The target is a DUF4488 domain-containing protein from Flavobacterium, and the binder is a nanobody.

Target: MKKNIPFLLLFFICSVLPPINAQSNIKNKTNLLEGIWLFKGQKTSDKPEMGFVPMNTGVLKIISSDGKFTNFTPNPYKIIIGTDGIGHIESDSIYIESVKHSVIPSLIGKDNRLIYKLRDNFLYLKFFLEKNALNQDVNIWIEEVWEKAQMPHQYFSETIK

Starting binder, the first running best: QVQLQESGGGLVQAGGSLRLSCTVSGRTLSTDLLGWFRQAAGKGREFVAAMDADGSNTYHTDSVKGRFTISKDSAKNTMYLQMNSLKPEDTAVYYCAHMKLLSPYGAHLLIYNWGQGTQVTVSS

Co-folded model of the target and the binder:
Amino acid sequence: MKKNIPFLLLFFICSVLPPINAQSNIKNKTNLLEGIWLFKGQKTSDKPEMGFVPMNTGVLKIISSDGKFTNFTPNPYKIIIGTDGIGHIESDSIYIESVKHSVIPSLIGKDNRLIYKLRDNFLYLKFFLEKNALNQDVNIWIEEVWEKAQMPHQYFSETIK
Amino acid sequence: QVQLQESGGGLVQAGGSLRLSCTVSGRTLSTDLLGWFRQAAGKGREFVAAMDADGSNTYHTDSVKGRFTISKDSAKNTMYLQMNSLKPEDTAVYYCAHMKLLSPYGAHLLIYNWGQGTQVTVSS
């Protein structure tokens, strides 16, 4: 009676296959967020009693079909781009913005991990903000609401080839 | 719109000091900011330092804290950037700017205008 298992294969079965990398399957998902988006306001974790606060700031986010994103605020004199880079959808709830250029040095070369929800013409982006644009520590959760721009274009142009 | 004109750039050796000036003309709101951005060769323009338009608070990016000081002389409508302990990495065109933080927690920044820029070159 020897439970001597010369079968070292029992040690091999401990090697579970790694999880499937969901990122390899997200080709074309960036089109889900394509558009010109107007910032509508936010709520913040440090003031839960305020709830959603509408804000008429004029901040725009452009997400193109190839995943490029650009954030800026027009003003009556000139347009100055604040941040741009490449975005991609990592999962059904995660949108990553990889910053190439920003007037905010702490963002350059960083991946911003955004929890997203798309509902009707609204994009909800939730993220943890460590530092504000002036490099002050703020360390709060922010949920932003963005509304898709209505463009004067032909609705059927994409269905006609 | 606010007009901005920088001066005081030049060549300085590492470890040296330089003071930039920005003459500000036009109307600012109490919630506005005045500050400095810089652009190194081949890079984008990035935040360096700012102050509330009334001078009550100042802000600095991490790489310049303790070395750069922003201040103003309200009688002369002039903002200053005192740059001490300069490093070759500080070499850039420096721009004076008028701007606003667009939310209470500042995830978004509106830049209304910049000046023409002044070159700062720090030699090793």
């Amino acid at each position: 009676m020897k439970k001597n298992i010369p079968f070292l294969l029992l040690f091999f079965i401990c090697s579970v296959l790694p999880p499937i990398n969901a990122q390899s399957n997200i080709k074309n998902k960036t089109n889900l967020l394509e558009g010109i988006w107007l910032f509508k306001g936010q709520k913040t974790s440090d003031k839960p009693e305020m709830g959603f606060v509408p804000m008429n700031t004029g901040v725009l986010k452009i997400i193109s079909s190839d995943g490029k994103f650009t954030n800026f605020t027009p003003n009556p004199y000139k347009i100055i781009i604040g941040t741009d880079g490449i975005g991609h959808i990592e999962s059904d709830s995660i949108y990553i913005e990889s910053v190439k250029h920003s007037v905010i040095p702490s963002l350059i070369g960083k991946d911003n991990r955004l929890i997203y929800k798309l509902r009707d013409n609204f994009l909800y982006l939730k993220f943890f903000l460590e530092k504000n644009a002036l490099n002050q520590d703020v360390n709060i959760w922010i949920e932003e609401v963005w509304e898709k721009a209505q463009m004067p274009h032909q609705y059927f142009s994409e269905t006609i080839k | 719109q606010v007009q901005l004109q920088e001066s005081g750039g030049g060549l300085v050796q590492a470890g040296g000091s330089l003071r930039l000036s920005c003459t500000v003309s036009g109307r600012t709101l109490s919630t506005d900011l005045l500050g400095w951005f810089r652009q190194a060769a081949g890079k984008g323009r990035e935040f360096v330092a700012a102050m509330d338009a009334d001078g009550s608070n100042t802000y600095h990016t991490d790489s310049v804290k303790g070395r750069f000081t922003i201040s103003k002389d309200s009688a002369k409508n002039t903002m200053y950037l005192q740059m001490n302990s300069l490093k070759p990495e500080d070499t850039a065109v420096y721009y004076c700017a008028h701007m606003k933080l667009l939310s209470p927690y500042g995830a978004h920044l509106l830049i209304y205008n910049w000046g023409q820029g002044t070159q700062v070159t720090v030699s090793s």

Every structure and every binding outcome in this talk comes from computation; none has been measured at the bench.

## Variant 1: Leu33 to Tyr, Leu110 to Thr

If the binder is given both substitutions, it will likely bind the target far worse, so the running best stays as it is. Position 33 is in CDR1, the first variable loop, where Leu33 lies against the target's Leu134. Tyr33 does the same. Position 110 is in CDR3, the third variable loop, and both Leu110 and Thr110 touch the target's Thr73. These contacts don't explain so large a predicted loss.

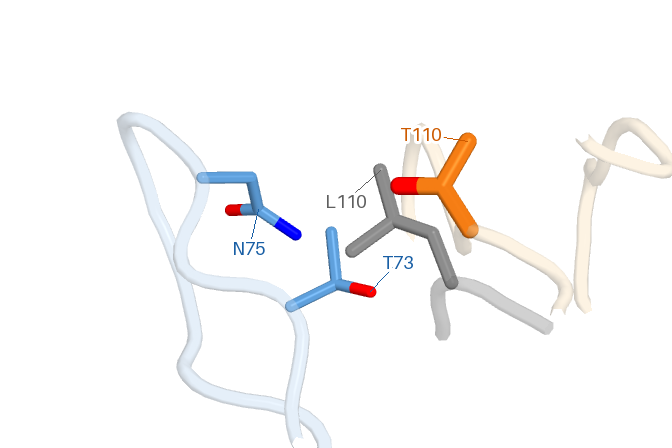
Leu110 to Thr beside the target's Thr73 and Asn75, with the old side chain in gray, the new one in orange and the target in blue. Dashes in these pictures mark polar contacts in a single prediction; a bond that most other predictions lack is treated as absent in the text.

## Variant 2: Tyr59 to Leu, Ser103 to Thr

For binding to the target, this pair is predicted to be harmful, and it is not carried forward. In CDR2, Leu59 keeps Tyr59's contacts with the target's Leu134 and Gln136. In CDR3, residue 103 trades Met55 for Phe39. Nearby, two hydrogen bonds to the target's Asn135 disappear, one from the backbone of the binder's His60 and one from Asp62. Their loss may account for the decline.

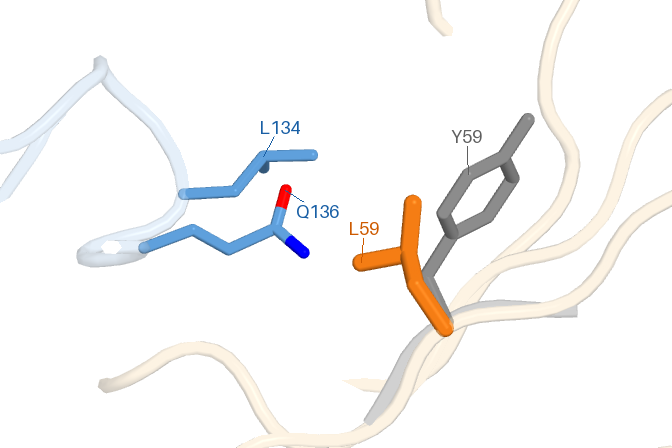
Tyr59 to Leu near the target's Leu134 and Gln136, with the old binder laid onto the new pose.

## Variant 3: Leu33 to Glu, Pro104 to Asp

Against the target, this variant is predicted to perform far worse than the running best, which stays in place. Before the change, Leu33 rests on the target's Leu134, and Pro104, in CDR3, rests on Met55. Afterwards the model can't place the binder reliably, so no new contacts can be read. A likely reason is that both substitutions put a negative charge where an uncharged side chain had met a hydrophobic one.

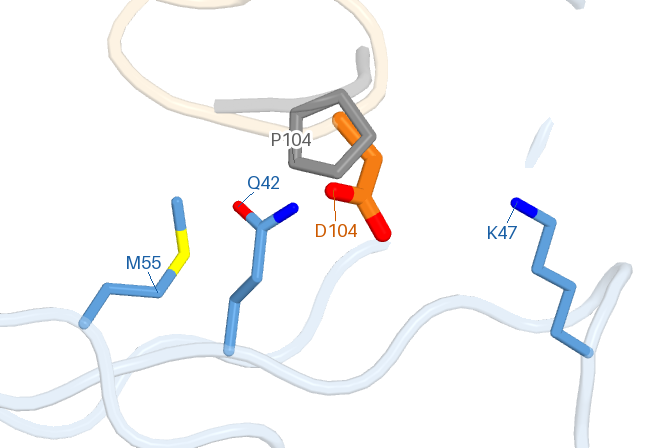
Pro104 to Asp, shown with the target's Gln42, Lys47 and Met55.

## Variant 4: Tyr105 to Leu, Gly106 to Tyr

It would seem that this pair leaves predicted affinity for the target far lower, and the running best is unchanged. Both positions are in CDR3. Tyr105 touches the target's Thr44, Asp46 and Ile140, and hydrogen-bonds to Asp46. Leu105 makes only slight contact with Phe39, Gln42 and Val59. Tyr106 gains Leu129, Asn132 and Ile140 and keeps the backbone pairing with Ala133. Those gains don't seem to compensate, perhaps because leucine's side chain cannot hydrogen-bond to Asp46.

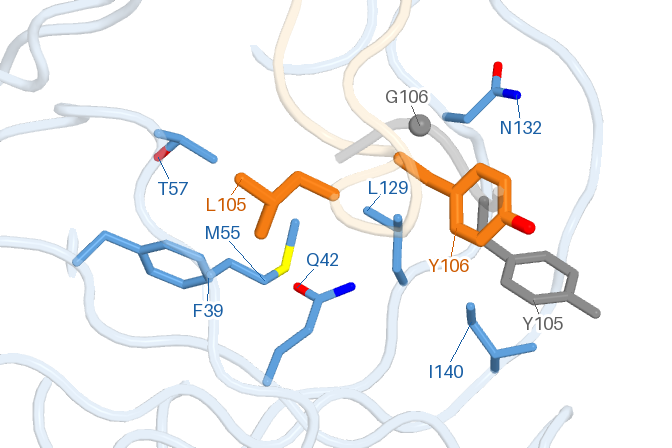
Tyr105 to Leu and Gly106 to Tyr among target residues including Phe39, Gln42, Leu129, Asn132 and Ile140, with the old binder laid onto the new pose.

## Variant 5: Tyr105 to Ser, Gly106 to Gln

Predicted binding after this pair of substitutions is far weaker, so neither is kept. The same two CDR3 positions are involved: Tyr105 with its contacts around Asp46, and Gly106 with its backbone hydrogen bond to the target's Ala133. The new complex is too uncertain to say what replaces them. Serine is polar but much smaller than tyrosine, and probably cannot fill the same space.

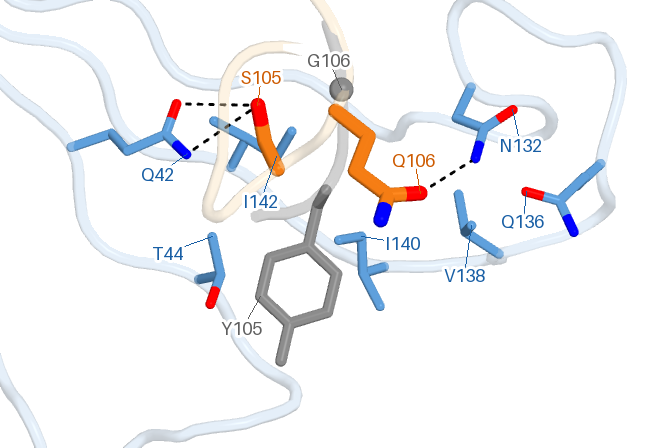
Tyr105 to Ser and Gly106 to Gln, with target residues including Gln42, Thr44, Asn132, Val138 and Ile140.

## Variant 6: Ser103 to Gly, Tyr105 to Asn

A change is made to the binder: Ser103 to Gly, with Tyr105 to Asn. The predicted outcome for binding is a steep decline, and the running best stands. Ser103 had touched the target's Met55; Gly103 instead makes a backbone hydrogen bond to Glu144. Asn105 gives up Tyr105's contacts for a hydrogen bond to the target's Asn112 and a backbone pairing with Ala133. The whole binder shifts, and contacts from Gln1, His60 and Leu102 are lost. Asparagine has no aromatic ring, which may be part of the trouble.

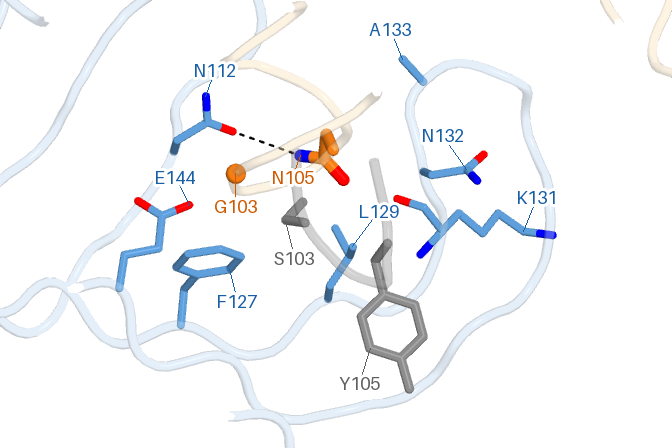
Ser103 to Gly and Tyr105 to Asn near target residues including Asn112, Ala133 and Glu144, with the old binder laid onto the new pose.

## Variant 7: Leu102 to Phe, Pro104 to Val

If the binder is given these two substitutions, it will likely bind the target far worse, so they are dropped. Leu102, in CDR3, sits against the target's Thr57, Val59 and Thr73, while Pro104 meets Met55. The variant has no trustworthy placement to inspect. Both replacements are still hydrophobic, so lost greasiness is not the obvious culprit; phenylalanine's extra bulk at 102 may be.

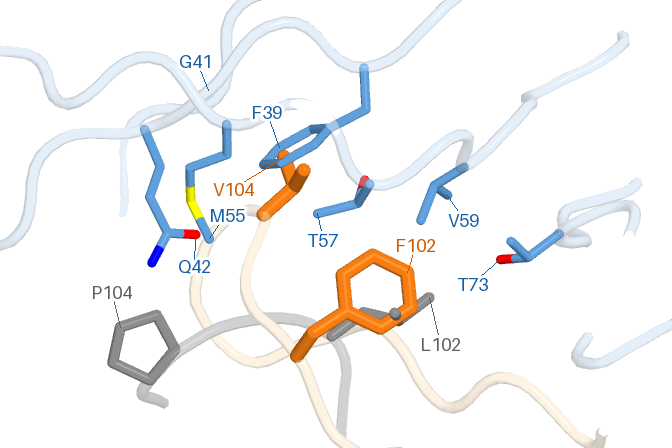
Leu102 to Phe and Pro104 to Val, laid onto the earlier design's pose, with target residues including Met55, Thr57, Val59 and Thr73.

## Variant 8: Ser103 to Asp, Tyr112 to Leu

For binding to the target, this CDR3 pair is predicted to be beneficial, and both substitutions are carried forward in a new running best. Asp103 still touches the target's Met55, and Leu112, like Tyr112, only grazes Asn75 and Lys78. The visible gains are at unchanged Tyr105, which adds a hydrogen bond to Thr44 and another from its backbone to Asn132. Ile111 loses Val103. The added hydrogen bonds may help, but the pair shares any credit.

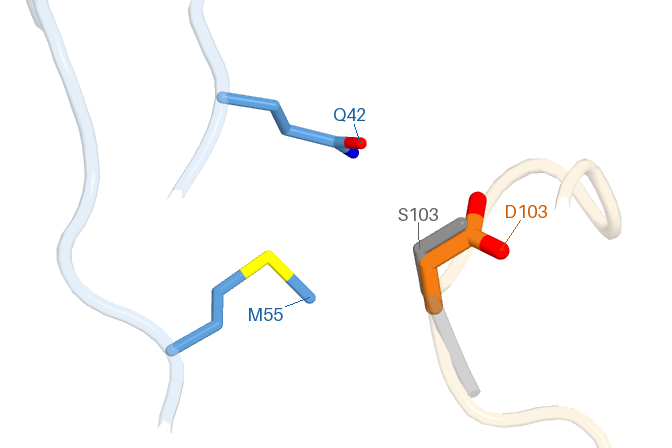
Ser103 to Asp beside the target's Gln42 and Met55.

## Variant 9: Leu101 to Val, Leu102 to Glu

Against the target, this variant is predicted to perform far worse than the running best, which is retained. Leu101, in CDR3, lies against the target's Leu134; its neighbor Leu102 now meets Thr57 and Thr73. With the substitutions, the modelled pose is not dependable enough to name new contacts. Glutamate probably suits 102 poorly, since it brings a charge to a spot held by a hydrophobic side chain.

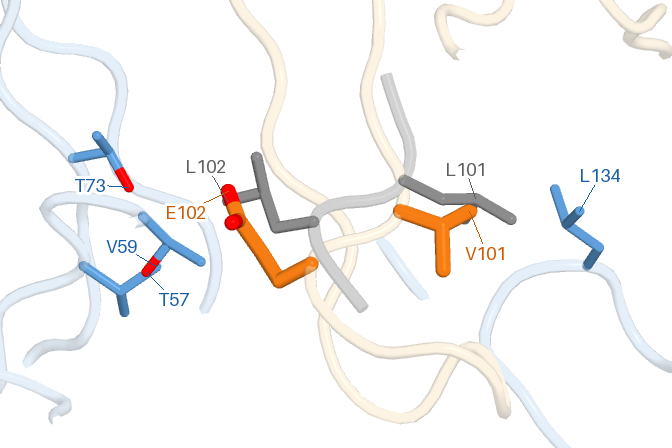
Leu101 to Val and Leu102 to Glu, with the target's Thr57, Val59, Thr73 and Leu134.

## Variant 10: Leu110 to Ile, Leu112 to Ala

It would seem that this pair leaves predicted affinity for the target lower, so the running best doesn't change. Ile110 stays on the target's Thr73. Ala112 makes slight contact with Lys78 and Ile80, where Leu112 had grazed Asn75 and Lys78. Elsewhere in CDR3, Ile111 regains Val103 but Leu102 loses Thr73. Alanine's smaller side chain may simply offer less at 112.

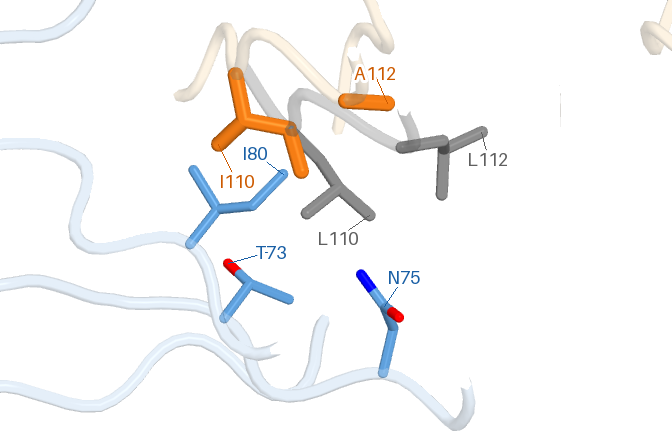
Leu110 to Ile and Leu112 to Ala near the target's Thr73, Asn75 and Ile80.

## Variant 11: Asp103 to Gly, Tyr105 to Asp

Predicted binding after this pair is far weaker, and neither substitution is kept. Asp103 had touched the target's Met55. Tyr105 had hydrogen-bonded to Thr44 and Asp46, lain against Val138 and Ile140, and used its backbone to reach Asn132. The variant's own pose is too doubtful to read. One plausible problem is charge: aspartate at 105 would face the target's Asp46, and like charges repel.

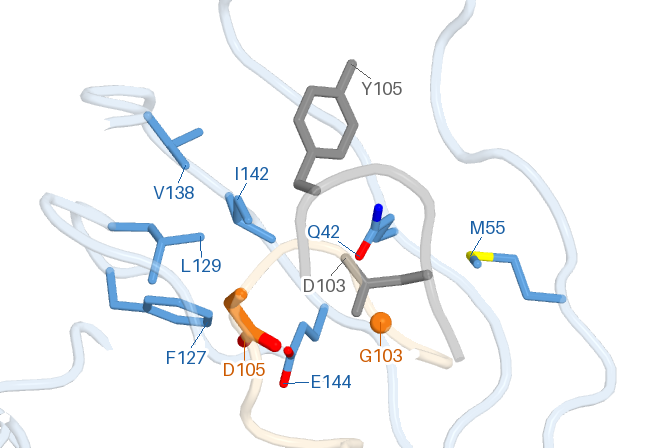
Asp103 to Gly and Tyr105 to Asp, laid onto the earlier design's pose, with target residues including Gln42, Met55, Val138 and Glu144.

## Variant 12: Leu102 to Gln, Tyr105 to His

A change is made to the binder: Leu102 to Gln, with Tyr105 to His. The predicted outcome for binding is a large decline, and the running best remains. Gln102 touches the target's Phe39, Thr57 and Val59. His105 keeps the hydrogen bond to Asp46 and the backbone one to Asn132, but loses the bond to Thr44 and the contact with Val138. His108 also leaves Trp146, and Leu110 leaves Thr73. Polar glutamine may be a poor stand-in for leucine here.

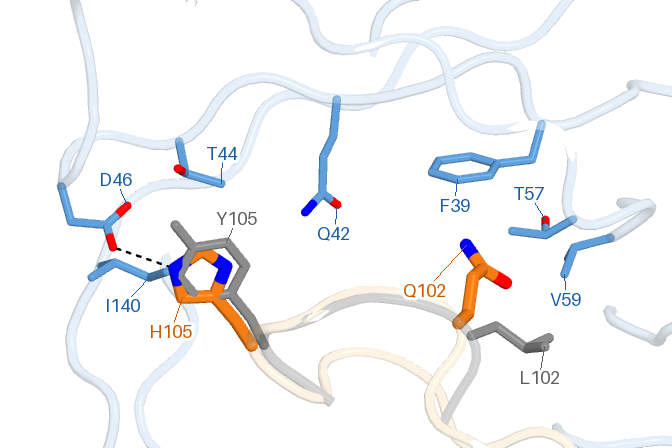
Leu102 to Gln and Tyr105 to His among target residues including Phe39, Thr44, Asp46, Thr57 and Ile140.

## Variant 13: Leu33 to Ile, Asp103 to Trp

If the binder is given both substitutions, it will likely bind the target far worse, and the running best is kept. Leu33 and Asp103 begin on the target's Leu134 and Met55 respectively. What follows can't be described, because the model reaches no reliable arrangement. Isoleucine is a modest change from leucine; tryptophan for aspartate is drastic, and its bulk may be hard to accommodate.

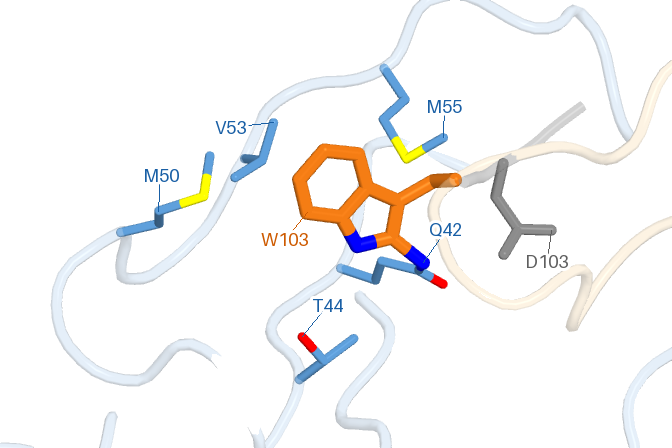
Asp103 to Trp, with the target's Gln42, Thr44, Met50, Val53 and Met55.

## Variant 14: Ala107 to Val, Leu110 to Thr

For binding to the target, this CDR3 pair is predicted to be beneficial, and both substitutions join the running best. Ala107 had only brushed Ile104, Leu129 and Ile142 of the target; Val107 settles against Phe127. Thr110 stays on Thr73. Asp62 gains a salt bridge with the target's Lys131, Pro104 contacts Met55, and Tyr105 loses Val138. Valine's larger hydrophobic side chain plausibly helps beside Phe127, though the substitutions are not separated.

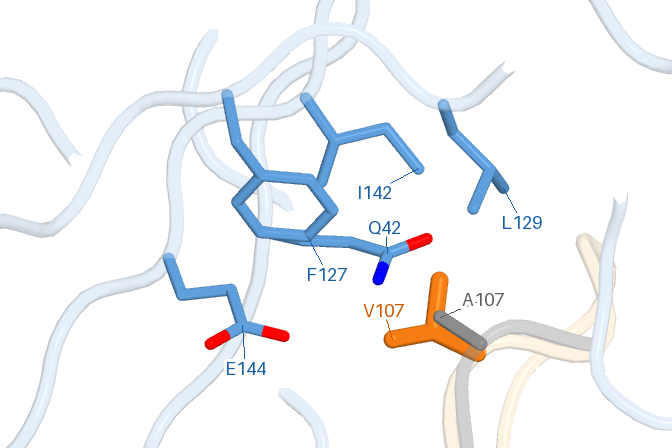
Ala107 to Val near the target's Gln42, Phe127, Leu129, Ile142 and Glu144.

## Variant 15: Leu33 to Tyr, His108 to Tyr

Against the target, this variant is predicted to perform better than the running best, and it takes over that role with both substitutions. Tyr33 remains on the target's Leu134. In CDR3, His108 had touched Val59 and Trp146 and hydrogen-bonded to Glu144. Tyr108 keeps all of that and adds contacts with Phe39 and Thr73. Its larger aromatic side chain may explain the wider reach.

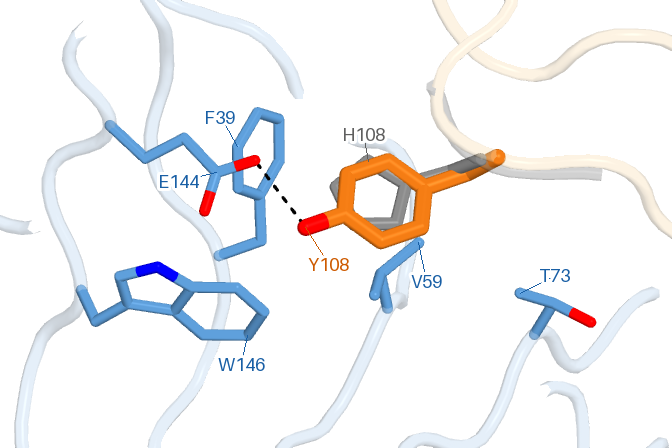
His108 to Tyr among the target's Phe39, Val59, Thr73, Glu144 and Trp146.

## Variant 16: Leu101 to Phe, Leu112 to Asp

It would seem that this pair leaves predicted affinity for the target far lower, so the running best is not replaced. Phe101 still meets the target's Leu134. Asp112 keeps Asn75 but loses Tyr77. Two hydrogen bonds also vanish: one from Tyr105's backbone to Asn132, and one from Thr110's side chain to the backbone of Thr73. At 112, a charged side chain is probably a poor replacement for a hydrophobic one beside Tyr77.

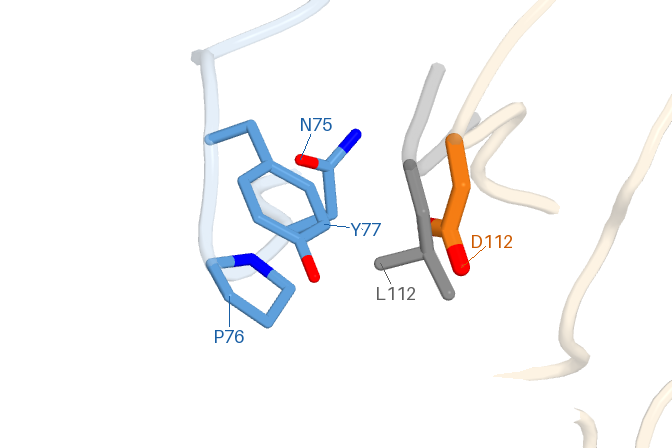
Leu112 to Asp beside the target's Asn75, Pro76 and Tyr77.

## Where the design ends up

The overall best is the variant with Tyr33 and Tyr108, which also carries Asp103, Val107, Thr110 and Leu112. It is predicted to bind far better than the starting design.

Final binder: QVQLQESGGGLVQAGGSLRLSCTVSGRTLSTDYLGWFRQAAGKGREFVAAMDADGSNTYHTDSVKGRFTISKDSAKNTMYLQMNSLKPEDTAVYYCAHMKLLDPYGVYLTILNWGQGTQVTVSS

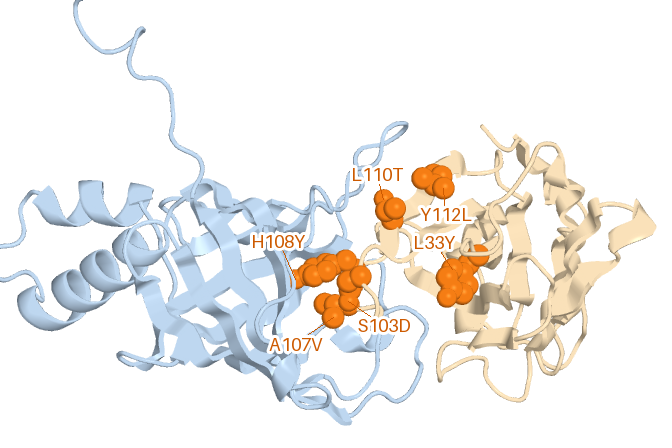
The whole final complex, with the target in pale blue, the binder in pale orange and the side chains that differ from the start as orange spheres.

## What this target wants from a binder

The predictions favor a CDR3 that carries most of the interface. At 105 they favor tyrosine, which combines an aromatic ring with hydrogen bonds to Thr44 and Asp46; Leu, Ser, Asn, Asp and His all appear in losing pairs. Gly106 is best left alone, as both replacements came in those pairs too. Leucine is favored at 101 and 102, facing Leu134 and the Thr57 and Thr73 patch. At 108, a large aromatic that can also hydrogen-bond to Glu144 looks best, and at 107 a modest hydrophobic suits Phe127.

Asp103 and Leu112 arrive together in a gain, and changing either afterwards, always with a partner, goes badly. Pro104 is also worth keeping. At the edge, the framework's His60 and Asp62 hold Asn135, and Tyr59 supports them.

Tyr33 and Thr110 teach caution: together they lose in the original binder, yet each later arrives in a winning pair. Context matters, and every substitution here was tested with a partner, so these lessons are leanings. What the predictions most advise against is a negative charge at 33, 102, 105 or 112, and the loss of the tyrosine at 105.